The target is a bacterial lysine--tRNA ligase, the enzyme that attaches lysine to its tRNA, and the sequence here may be just one domain of it. The site combines a strand near the C-terminus, the loop and helix leading into it, and a neighboring strand and loop.

Target sequence: MELQFVESSMIQAFGYDEKTETLLVIFNSGKTYQYSEVPKETYEGLLASDSKGSYMRNFVIDCYPYVLMKKR

The binder is an antibody Fv with a heavy chain (HC) and a light chain (LC).

Starting sequence: VH: QVQLVQSGAEVKKPGASVKVSCKAFGYTFTRHAIHWVRQAPGQGLEWVGWIFPKNGRTNYAQKFQGRVTMTRDTSISTAYMELSRLRSDDTAVYYCARSSDQDESSYPFEYWGQGTMVTVSS VL: DIQMTQSPSSVSASVGDRVTIACRASQSINDHLNWYQQRPGKAPQLLIYAADDLASGVPSRFSGSGSGTDFTLTINSLQPEDFATYYCQQIPKPPYTFGGGTKLEIK

Here is the predicted structure of the unmutated complex.
Amino acid sequence: MELQFVESSMIQAFGYDEKTETLLVIFNSGKTYQYSEVPKETYEGLLASDSKGSYMRNFVIDCYPYVLMKKR
Amino acid sequence: QVQLVQSGAEVKKPGASVKVSCKAFGYTFTRHAIHWVRQAPGQGLEWVGWIFPKNGRTNYAQKFQGRVTMTRDTSISTAYMELSRLRSDDTAVYYCARSSDQDESSYPFEYWGQGTMVTVSS
Amino acid sequence: DIQMTQSPSSVSASVGDRVTIACRASQSINDHLNWYQQRPGKAPQLLIYAADDLASGVPSRFSGSGSGTDFTLTINSLQPEDFATYYCQQIPKPPYTFGGGTKLEIK
């Protein structure tokens, strides 16, 4: 999985693994979330969005199961 | 306080359907997934599926695919699980459970309903 | 599907004893393992999440350990209220399978 580093008020980076449908998101807080069952279309929308924070709030947060990665 | 209140016990014949409700209190219903878990008498816990109330997305265990439908009504903060073509081995207590807040590290089922006994007998 | 194997299926112990319950995953789940306690006739209650983090209000006599495929729940100095059935659960890969349970009975 390759990380995309971005300028955003909410997130530092994200990456996607199409084979496992897994979206990894590193928030500006330093917390890393791994979201499961994420369709490729959602990742492509995040990649293409003008506001990563707005897209995250509308289409990712509260929409998919996740884990918080313990090791930051 | 967070509470999940489920509908009452059901007795059904094989081939029928059952719809169990789970009404949520004490939190913003659209902020958390609802999971369904069942337990046959004297047996362990079996995950049935989840629904995310915000967008209605569902995921079902393969064993139940084609027989289970999970829905919600956000206006009354209620989730539903419907299981069709019932068999005697569907006899179980059915629980709804809420996932934790996003900042929990491994997505536990923190709050559980009281359970709904569904009995399937000839 | 990830299979979760619990052992033992039952254990008899006395108040004050130390008990260890094992859970094995059929493939690595990192630390994404939860433990639940279920008293007879009641819904399960969250005990431990992320292999070793105690849920709110859980007494410190409970502890969890492990990562990868092998996990343990330890109860130090058993109390009368600890006689229940214990389940492990893997996440986030659906189906979110549970172990077969370990029934802890009073001797």

Numbering runs sequentially along each chain, and binder residues carry HC or LC. The parent sequence is the best design so far. Every structure is computed, and every effect on binding reflects a prediction model's assessment of the interface, not a measurement.

## Design 1: HC Tyr107 and LC Ala50

The mutations are HC tyrosine 107 to glutamine and LC alanine 50 to tryptophan. The tyrosine rests against target Pro65 and Tyr66, while the alanine's backbone hydrogen-bonds to target Lys70.

Predicted binding is about the same, so the parent sequence stays. HC Gln107 hydrogen-bonds to target Tyr66 but leaves Pro65. LC Trp50 keeps the backbone bond and lies against target Leu68, Met69 and Lys70. Elsewhere, HC Ser105 stops packing against target Leu68, and LC Asp31 loses its salt bridge to target Lys70. Gains and losses may cancel.

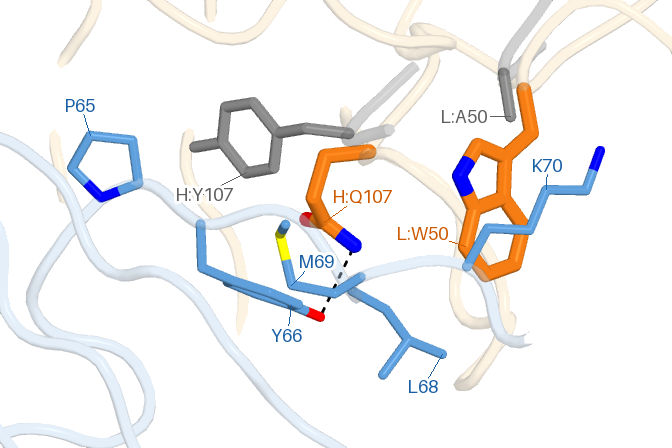
LC alanine 50 to tryptophan and HC tyrosine 107 to glutamine, with old side chains gray, new ones orange, and target Pro65, Tyr66, Leu68, Met69 and Lys70 blue. Throughout, dashed lines are the polar contacts of just the one model drawn; some don't hold up in repeat predictions, and the text doesn't count them.

## Design 2: HC Asn55 and LC Asp31

This design changes HC asparagine 55 to lysine and LC aspartate 31 to asparagine. HC Asn55 only grazes target Cys63, and LC Asp31 forms a salt bridge with target Lys70.

The pair is predicted to bind worse and is dropped. No reliable pose emerges. Removing the charge opposite target Lys70 could contribute, but design 1 loses that bridge at no net cost, and neither mutation is tested alone.

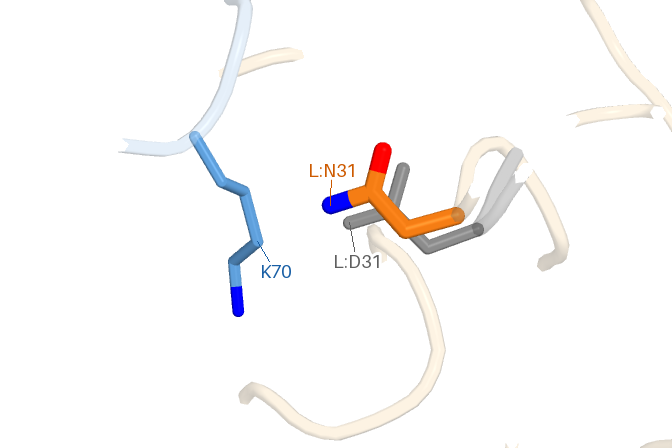
LC aspartate 31 to asparagine, beside target Lys70.

## Design 3: HC Ser105

In CDR-H3, the mutation is HC serine 105 to proline. The serine touches target Leu68, and their backbones share a hydrogen bond.

The modelled interaction gets much weaker, and the serine stays. The antibody cannot be placed with confidence. Proline has no backbone NH to donate and restricts how the chain bends, so it may force the loop into an unsuitable shape.

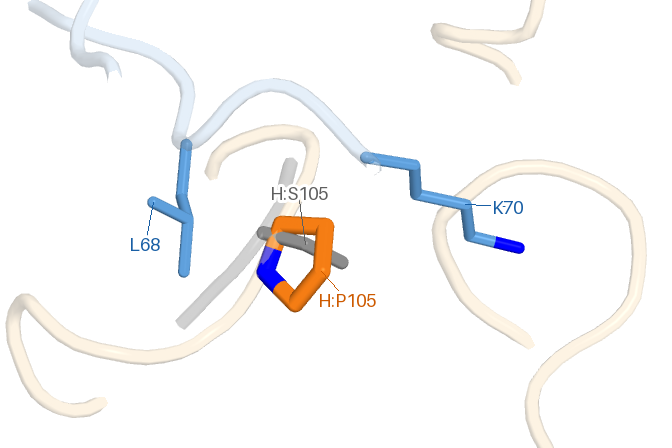
HC serine 105 to proline, near target Leu68 and Lys70.

## Design 4: HC Gln102 and HC Glu104

The same loop receives HC glutamine 102 to tyrosine and HC glutamate 104 to aspartate. The glutamine nestles among target Tyr33, Tyr35 and Tyr66 and hydrogen-bonds to them through its backbone or side chain. The glutamate brushes target Tyr66 and Leu68.

This design comes out far behind in the prediction and is discarded. Its pose is uncertain. A rigid ring may fit poorly among the target's tyrosines, or the shorter acid may disturb the loop.

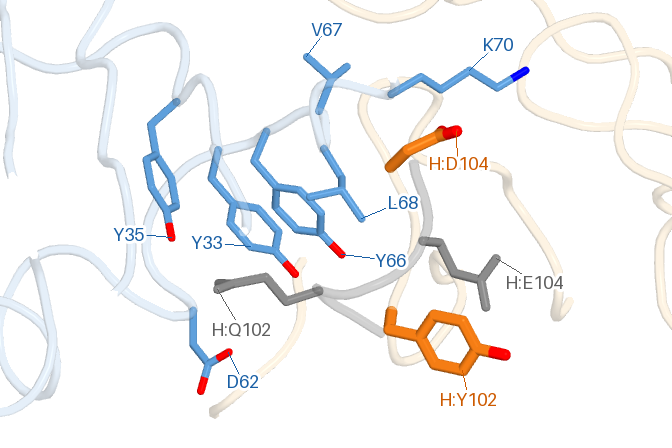
HC glutamine 102 to tyrosine and HC glutamate 104 to aspartate, laid onto the parent's pose near target Tyr33, Tyr35, Tyr66 and Leu68.

## Design 5: HC Ser100 and HC Ser105

Here the mutations are HC serine 100 to alanine and HC serine 105 to glycine. The serines make backbone hydrogen bonds to target Tyr66 and Leu68, respectively.

The prediction hardly moves, and neither mutation is kept. HC Ala100 preserves its bond, which needs no hydroxyl. HC Gly105 loses its bond and only skims target Tyr66 and Leu68, suggesting that this link is dispensable.

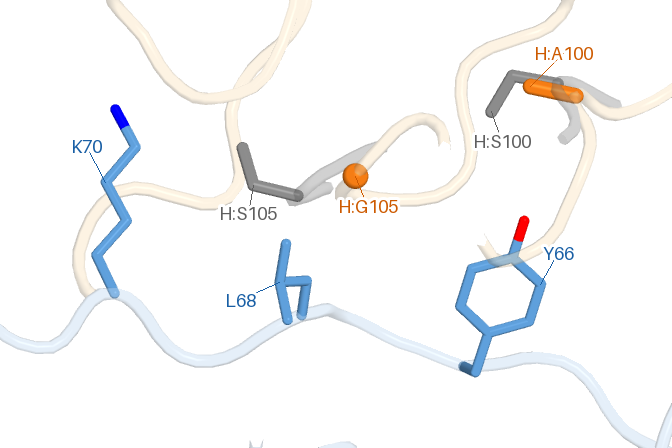
HC serine 100 to alanine and HC serine 105 to glycine, with target Tyr66, Leu68 and Lys70.

## Design 6: LC Pro92

In CDR-L3, the change is LC proline 92 to asparagine. The proline sits against target Val67.

Predicted binding is weaker, so the proline remains. The new contacts cannot be read reliably. A polar amide is probably a poorer partner for valine, and the loop may also miss proline's stiffness.

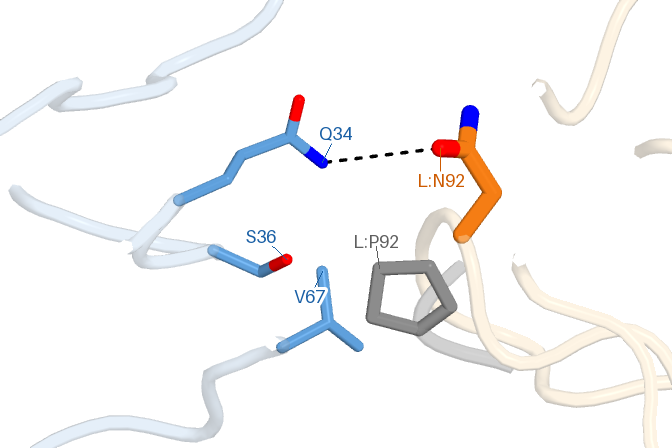
LC proline 92 to asparagine, near target Gln34, Ser36 and Val67.

## Design 7: HC Phe52

This design takes HC phenylalanine 52 to valine in CDR-H2. The ring lies across the target loop of Asp62, Cys63, Tyr64 and Pro65.

The mutation is predicted to diminish binding and is set aside. There is no dependable pose, but valine is likely too small to cover that stretch.

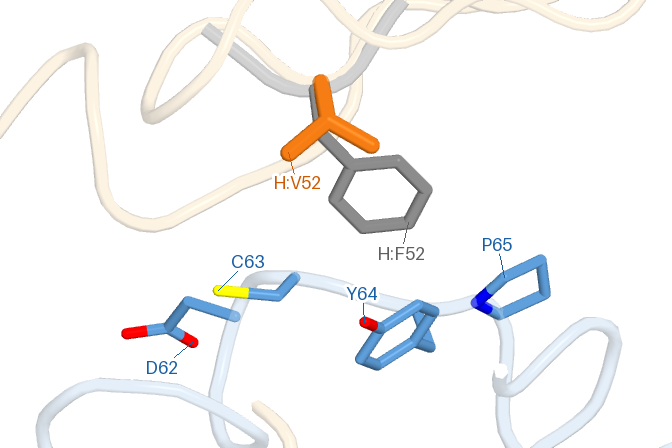
HC phenylalanine 52 to valine, facing target Asp62 through Pro65.

## Design 8: HC Asp101

The mutation is HC aspartate 101 to leucine, in CDR-H3. The aspartate's backbone hydrogen-bonds to target Tyr66.

The design comes out level in the prediction, and the parent sequence stands. HC Leu101 makes the same bond. A contact made through the backbone can apparently tolerate a very different side chain.

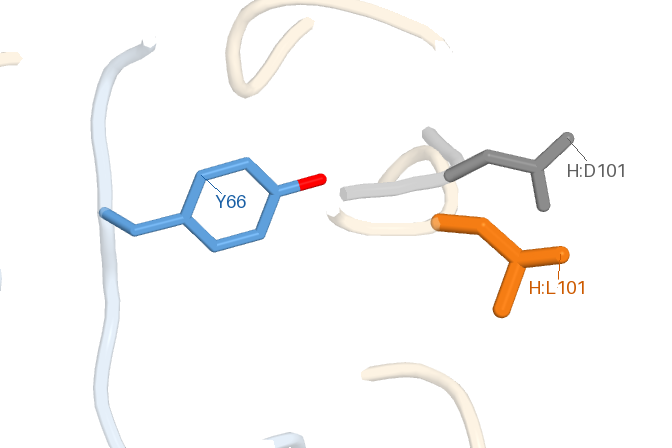
HC aspartate 101 to leucine, beside target Tyr66.

## Design 9: HC Phe52

Now the change is HC phenylalanine 52 to isoleucine, replacing the ring that covers target Asp62 through Pro65.

The modelled interaction gets weaker, and phenylalanine is retained. The pose is again unresolved. Isoleucine is larger than valine and also hydrophobic, so the two results suggest that this surface favors a broad, flat ring over a branched chain.

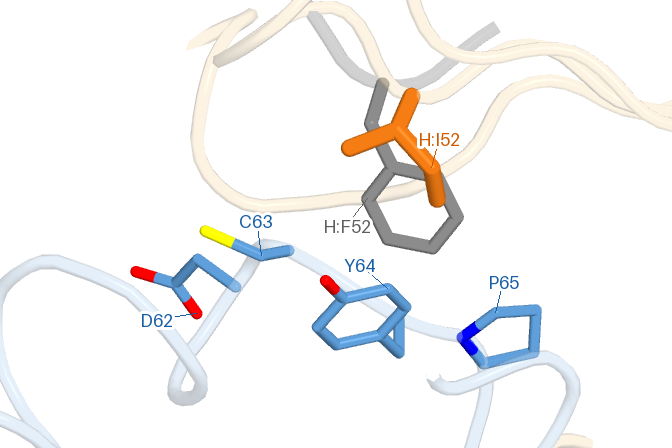
HC phenylalanine 52 to isoleucine, facing target Asp62 through Pro65.

## Design 10: HC Ser105

HC serine 105 to glycine now appears alone. The serine meets target Leu68 through packing and a backbone hydrogen bond.

Predicted binding is essentially unchanged, as is the parent sequence. HC Gly105 makes only glancing contact with target Tyr66, Val67 and Leu68. Other contacts lapse too, including the hydrogen bond from HC Gln102 to target Tyr35. Since glycine gives up the bond to target Leu68 harmlessly, proline's penalty in design 3 more likely reflects loop shape.

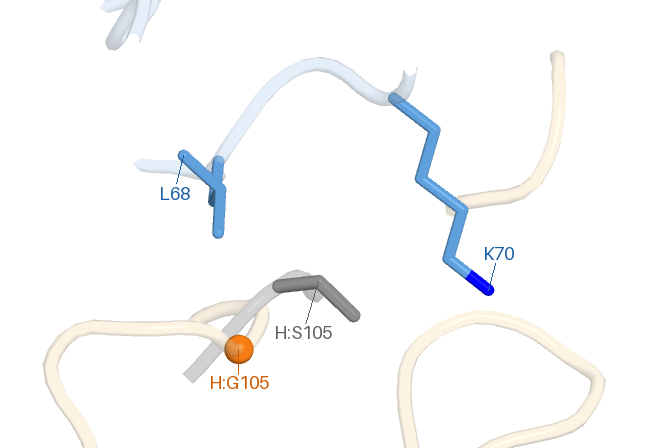
HC serine 105 to glycine, near target Leu68 and Lys70.

## Design 11: HC Asn55 and HC Glu104

This design pairs HC asparagine 55 to arginine with HC glutamate 104 to glycine. The asparagine scarcely reaches target Cys63, and the glutamate lightly touches target Tyr66 and Leu68.

It is predicted to bind far better and becomes the parent sequence. The pose shifts. HC Arg55 lies against target Phe59 and Cys63, while HC Gly104 hydrogen-bonds backbone to backbone with target Leu68. New hydrogen bonds join HC Trp50 to target Glu37 and HC Arg57 to target Tyr64, and HC Asp101 now bonds to target Tyr66 through its side chain instead of its backbone. Some packing against target Asp62 and Pro39 is lost.

Arginine's length probably supplies reach, and glycine's flexibility may let CDR-H3 settle along the target strand. Neither mutation can be credited separately.

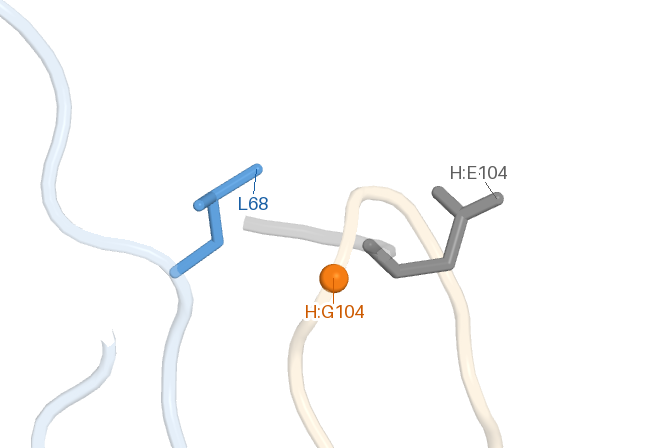
HC glutamate 104 to glycine, beside target Leu68.

## Design 12: HC Trp50

In CDR-H2, the mutation is HC tryptophan 50 to tyrosine. The tryptophan rests on target Glu37 and Pro65 and hydrogen-bonds to that glutamate.

Predicted binding is stronger, making this the new parent sequence. HC Tyr50 keeps the same contacts, while HC Arg57 trades its hydrogen bond with target Tyr64 for one with the backbone of target Glu37. The smaller ring may let its neighbors adjust, though the contacts do not clearly explain the gain.

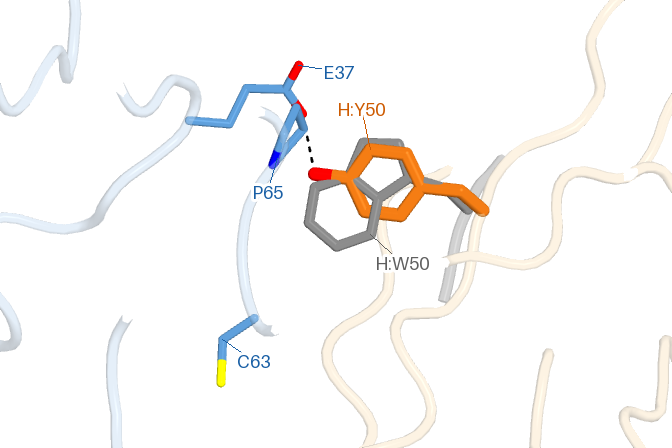
HC tryptophan 50 to tyrosine, with target Glu37, Cys63 and Pro65.

## Design 13: HC Arg31 and HC Phe52

The mutations are HC arginine 31 to asparagine, in CDR-H1, and HC phenylalanine 52 to arginine. HC Arg31 forms a salt bridge with target Asp62, and HC Phe52 spans target Asp62 through Pro65.

The design falls far behind in the prediction and is not carried forward. It yields no trustworthy pose. Losing both a charge pair and the ring plausibly loosens the hold on this target loop, although each mutation's share is unknown.

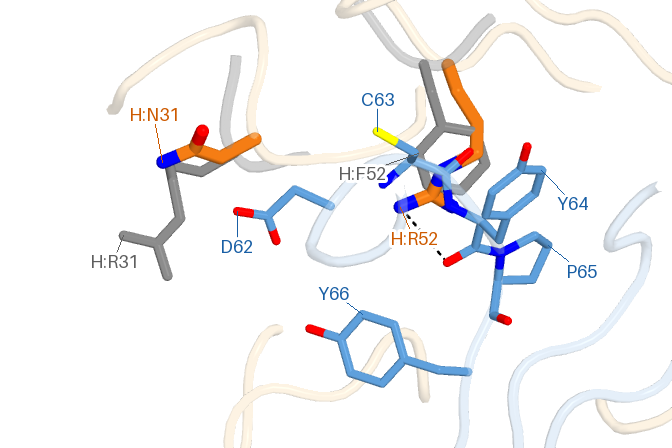
HC arginine 31 to asparagine and HC phenylalanine 52 to arginine, near target Asp62 through Tyr66.

## Design 14: HC Thr30 and LC Tyr96

This design changes HC threonine 30 to tyrosine and LC tyrosine 96 to valine. The threonine, in CDR-H1, grazes target Asp62. LC Tyr96, in CDR-L3, hydrogen-bonds to target Glu37.

Predicted binding is much weaker, so the parent sequence holds. HC Tyr30 remains marginal, and LC Val96 has no consistent contact with the target. New salt bridges, from HC Lys54 to target Asp62 and from LC Asp31 to target Lys70, do not compensate. The lost bond to target Glu37 is a likely cause, but the pair does not isolate it.

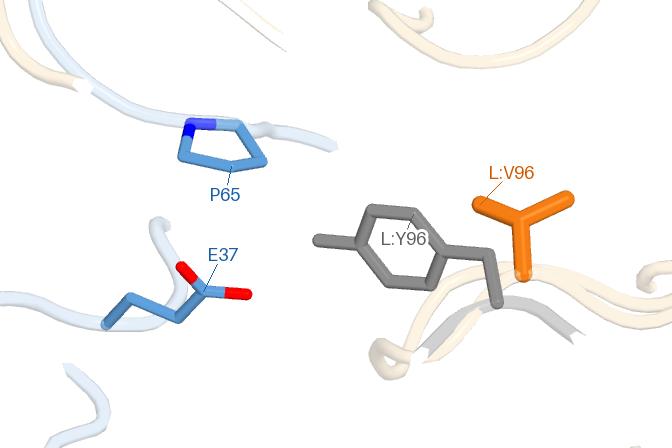
LC tyrosine 96 to valine, near target Glu37 and Pro65.

## Design 15: LC Tyr96

The mutation is LC tyrosine 96 to tryptophan, at the side chain that hydrogen-bonds to target Glu37.

It is predicted to bind worse, and the tyrosine stays. LC Trp96 leans on target Pro65 but makes no bond to target Glu37. Both replacements at this position lose that bond, suggesting that a well-placed hydroxyl matters more than aromatic bulk.

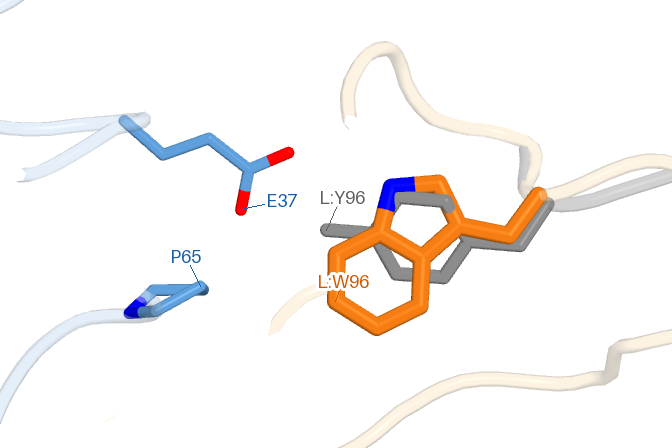
LC tyrosine 96 to tryptophan, near target Glu37 and Pro65.

## What the target wants

The best overall is design 12, which carries HC tryptophan 50 to tyrosine, HC asparagine 55 to arginine and HC glutamate 104 to glycine. It is predicted to bind far better than the starting antibody, with moderate confidence in the modelled interface.

Final sequence: VH: QVQLVQSGAEVKKPGASVKVSCKAFGYTFTRHAIHWVRQAPGQGLEWVGYIFPKRGRTNYAQKFQGRVTMTRDTSISTAYMELSRLRSDDTAVYYCARSSDQDGSSYPFEYWGQGTMVTVSS VL: DIQMTQSPSSVSASVGDRVTIACRASQSINDHLNWYQQRPGKAPQLLIYAADDLASGVPSRFSGSGSGTDFTLTINSLQPEDFATYYCQQIPKPPYTFGGGTKLEIK

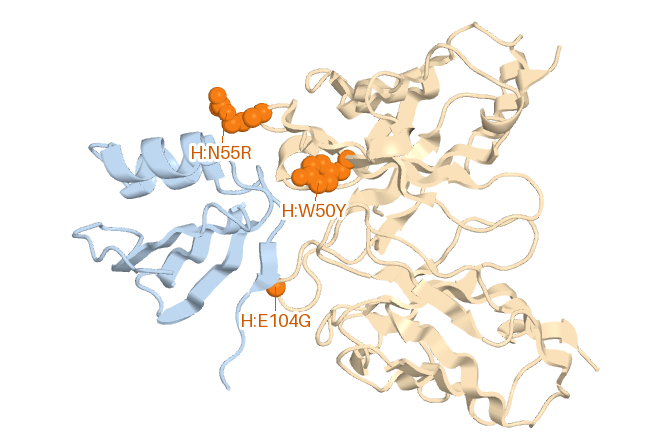
The whole final complex, with the target pale blue, the binder pale orange and the side chains that differ from the start as orange spheres.

Around target Glu37, the predictions favor hydrogen-bond donors: tyrosine over tryptophan at both HC 50 and LC 96, alongside HC Asn59 and HC Arg57. Over target Asp62 through Pro65, they favor the flat ring of HC Phe52. Long, basic side chains accompany it, with HC Arg31 pairing with target Asp62, HC Lys54 bonding to the target backbone, and HC Arg55 reaching target Phe59.

Along target Tyr66 to Leu68, they favor a CDR-H3 that can pair backbone to backbone, through HC Gly104 and HC Ser106. HC Asp101 adds a hydrogen bond to target Tyr66, and HC Asp103 a salt bridge to target Lys70. HC Gly104 and HC Arg55 are supported only as a pair.

The predictions argue against proline at HC 105, branched aliphatic residues at HC 52, asparagine in place of LC Pro92, and trading the hydroxyl of LC Tyr96 for extra bulk.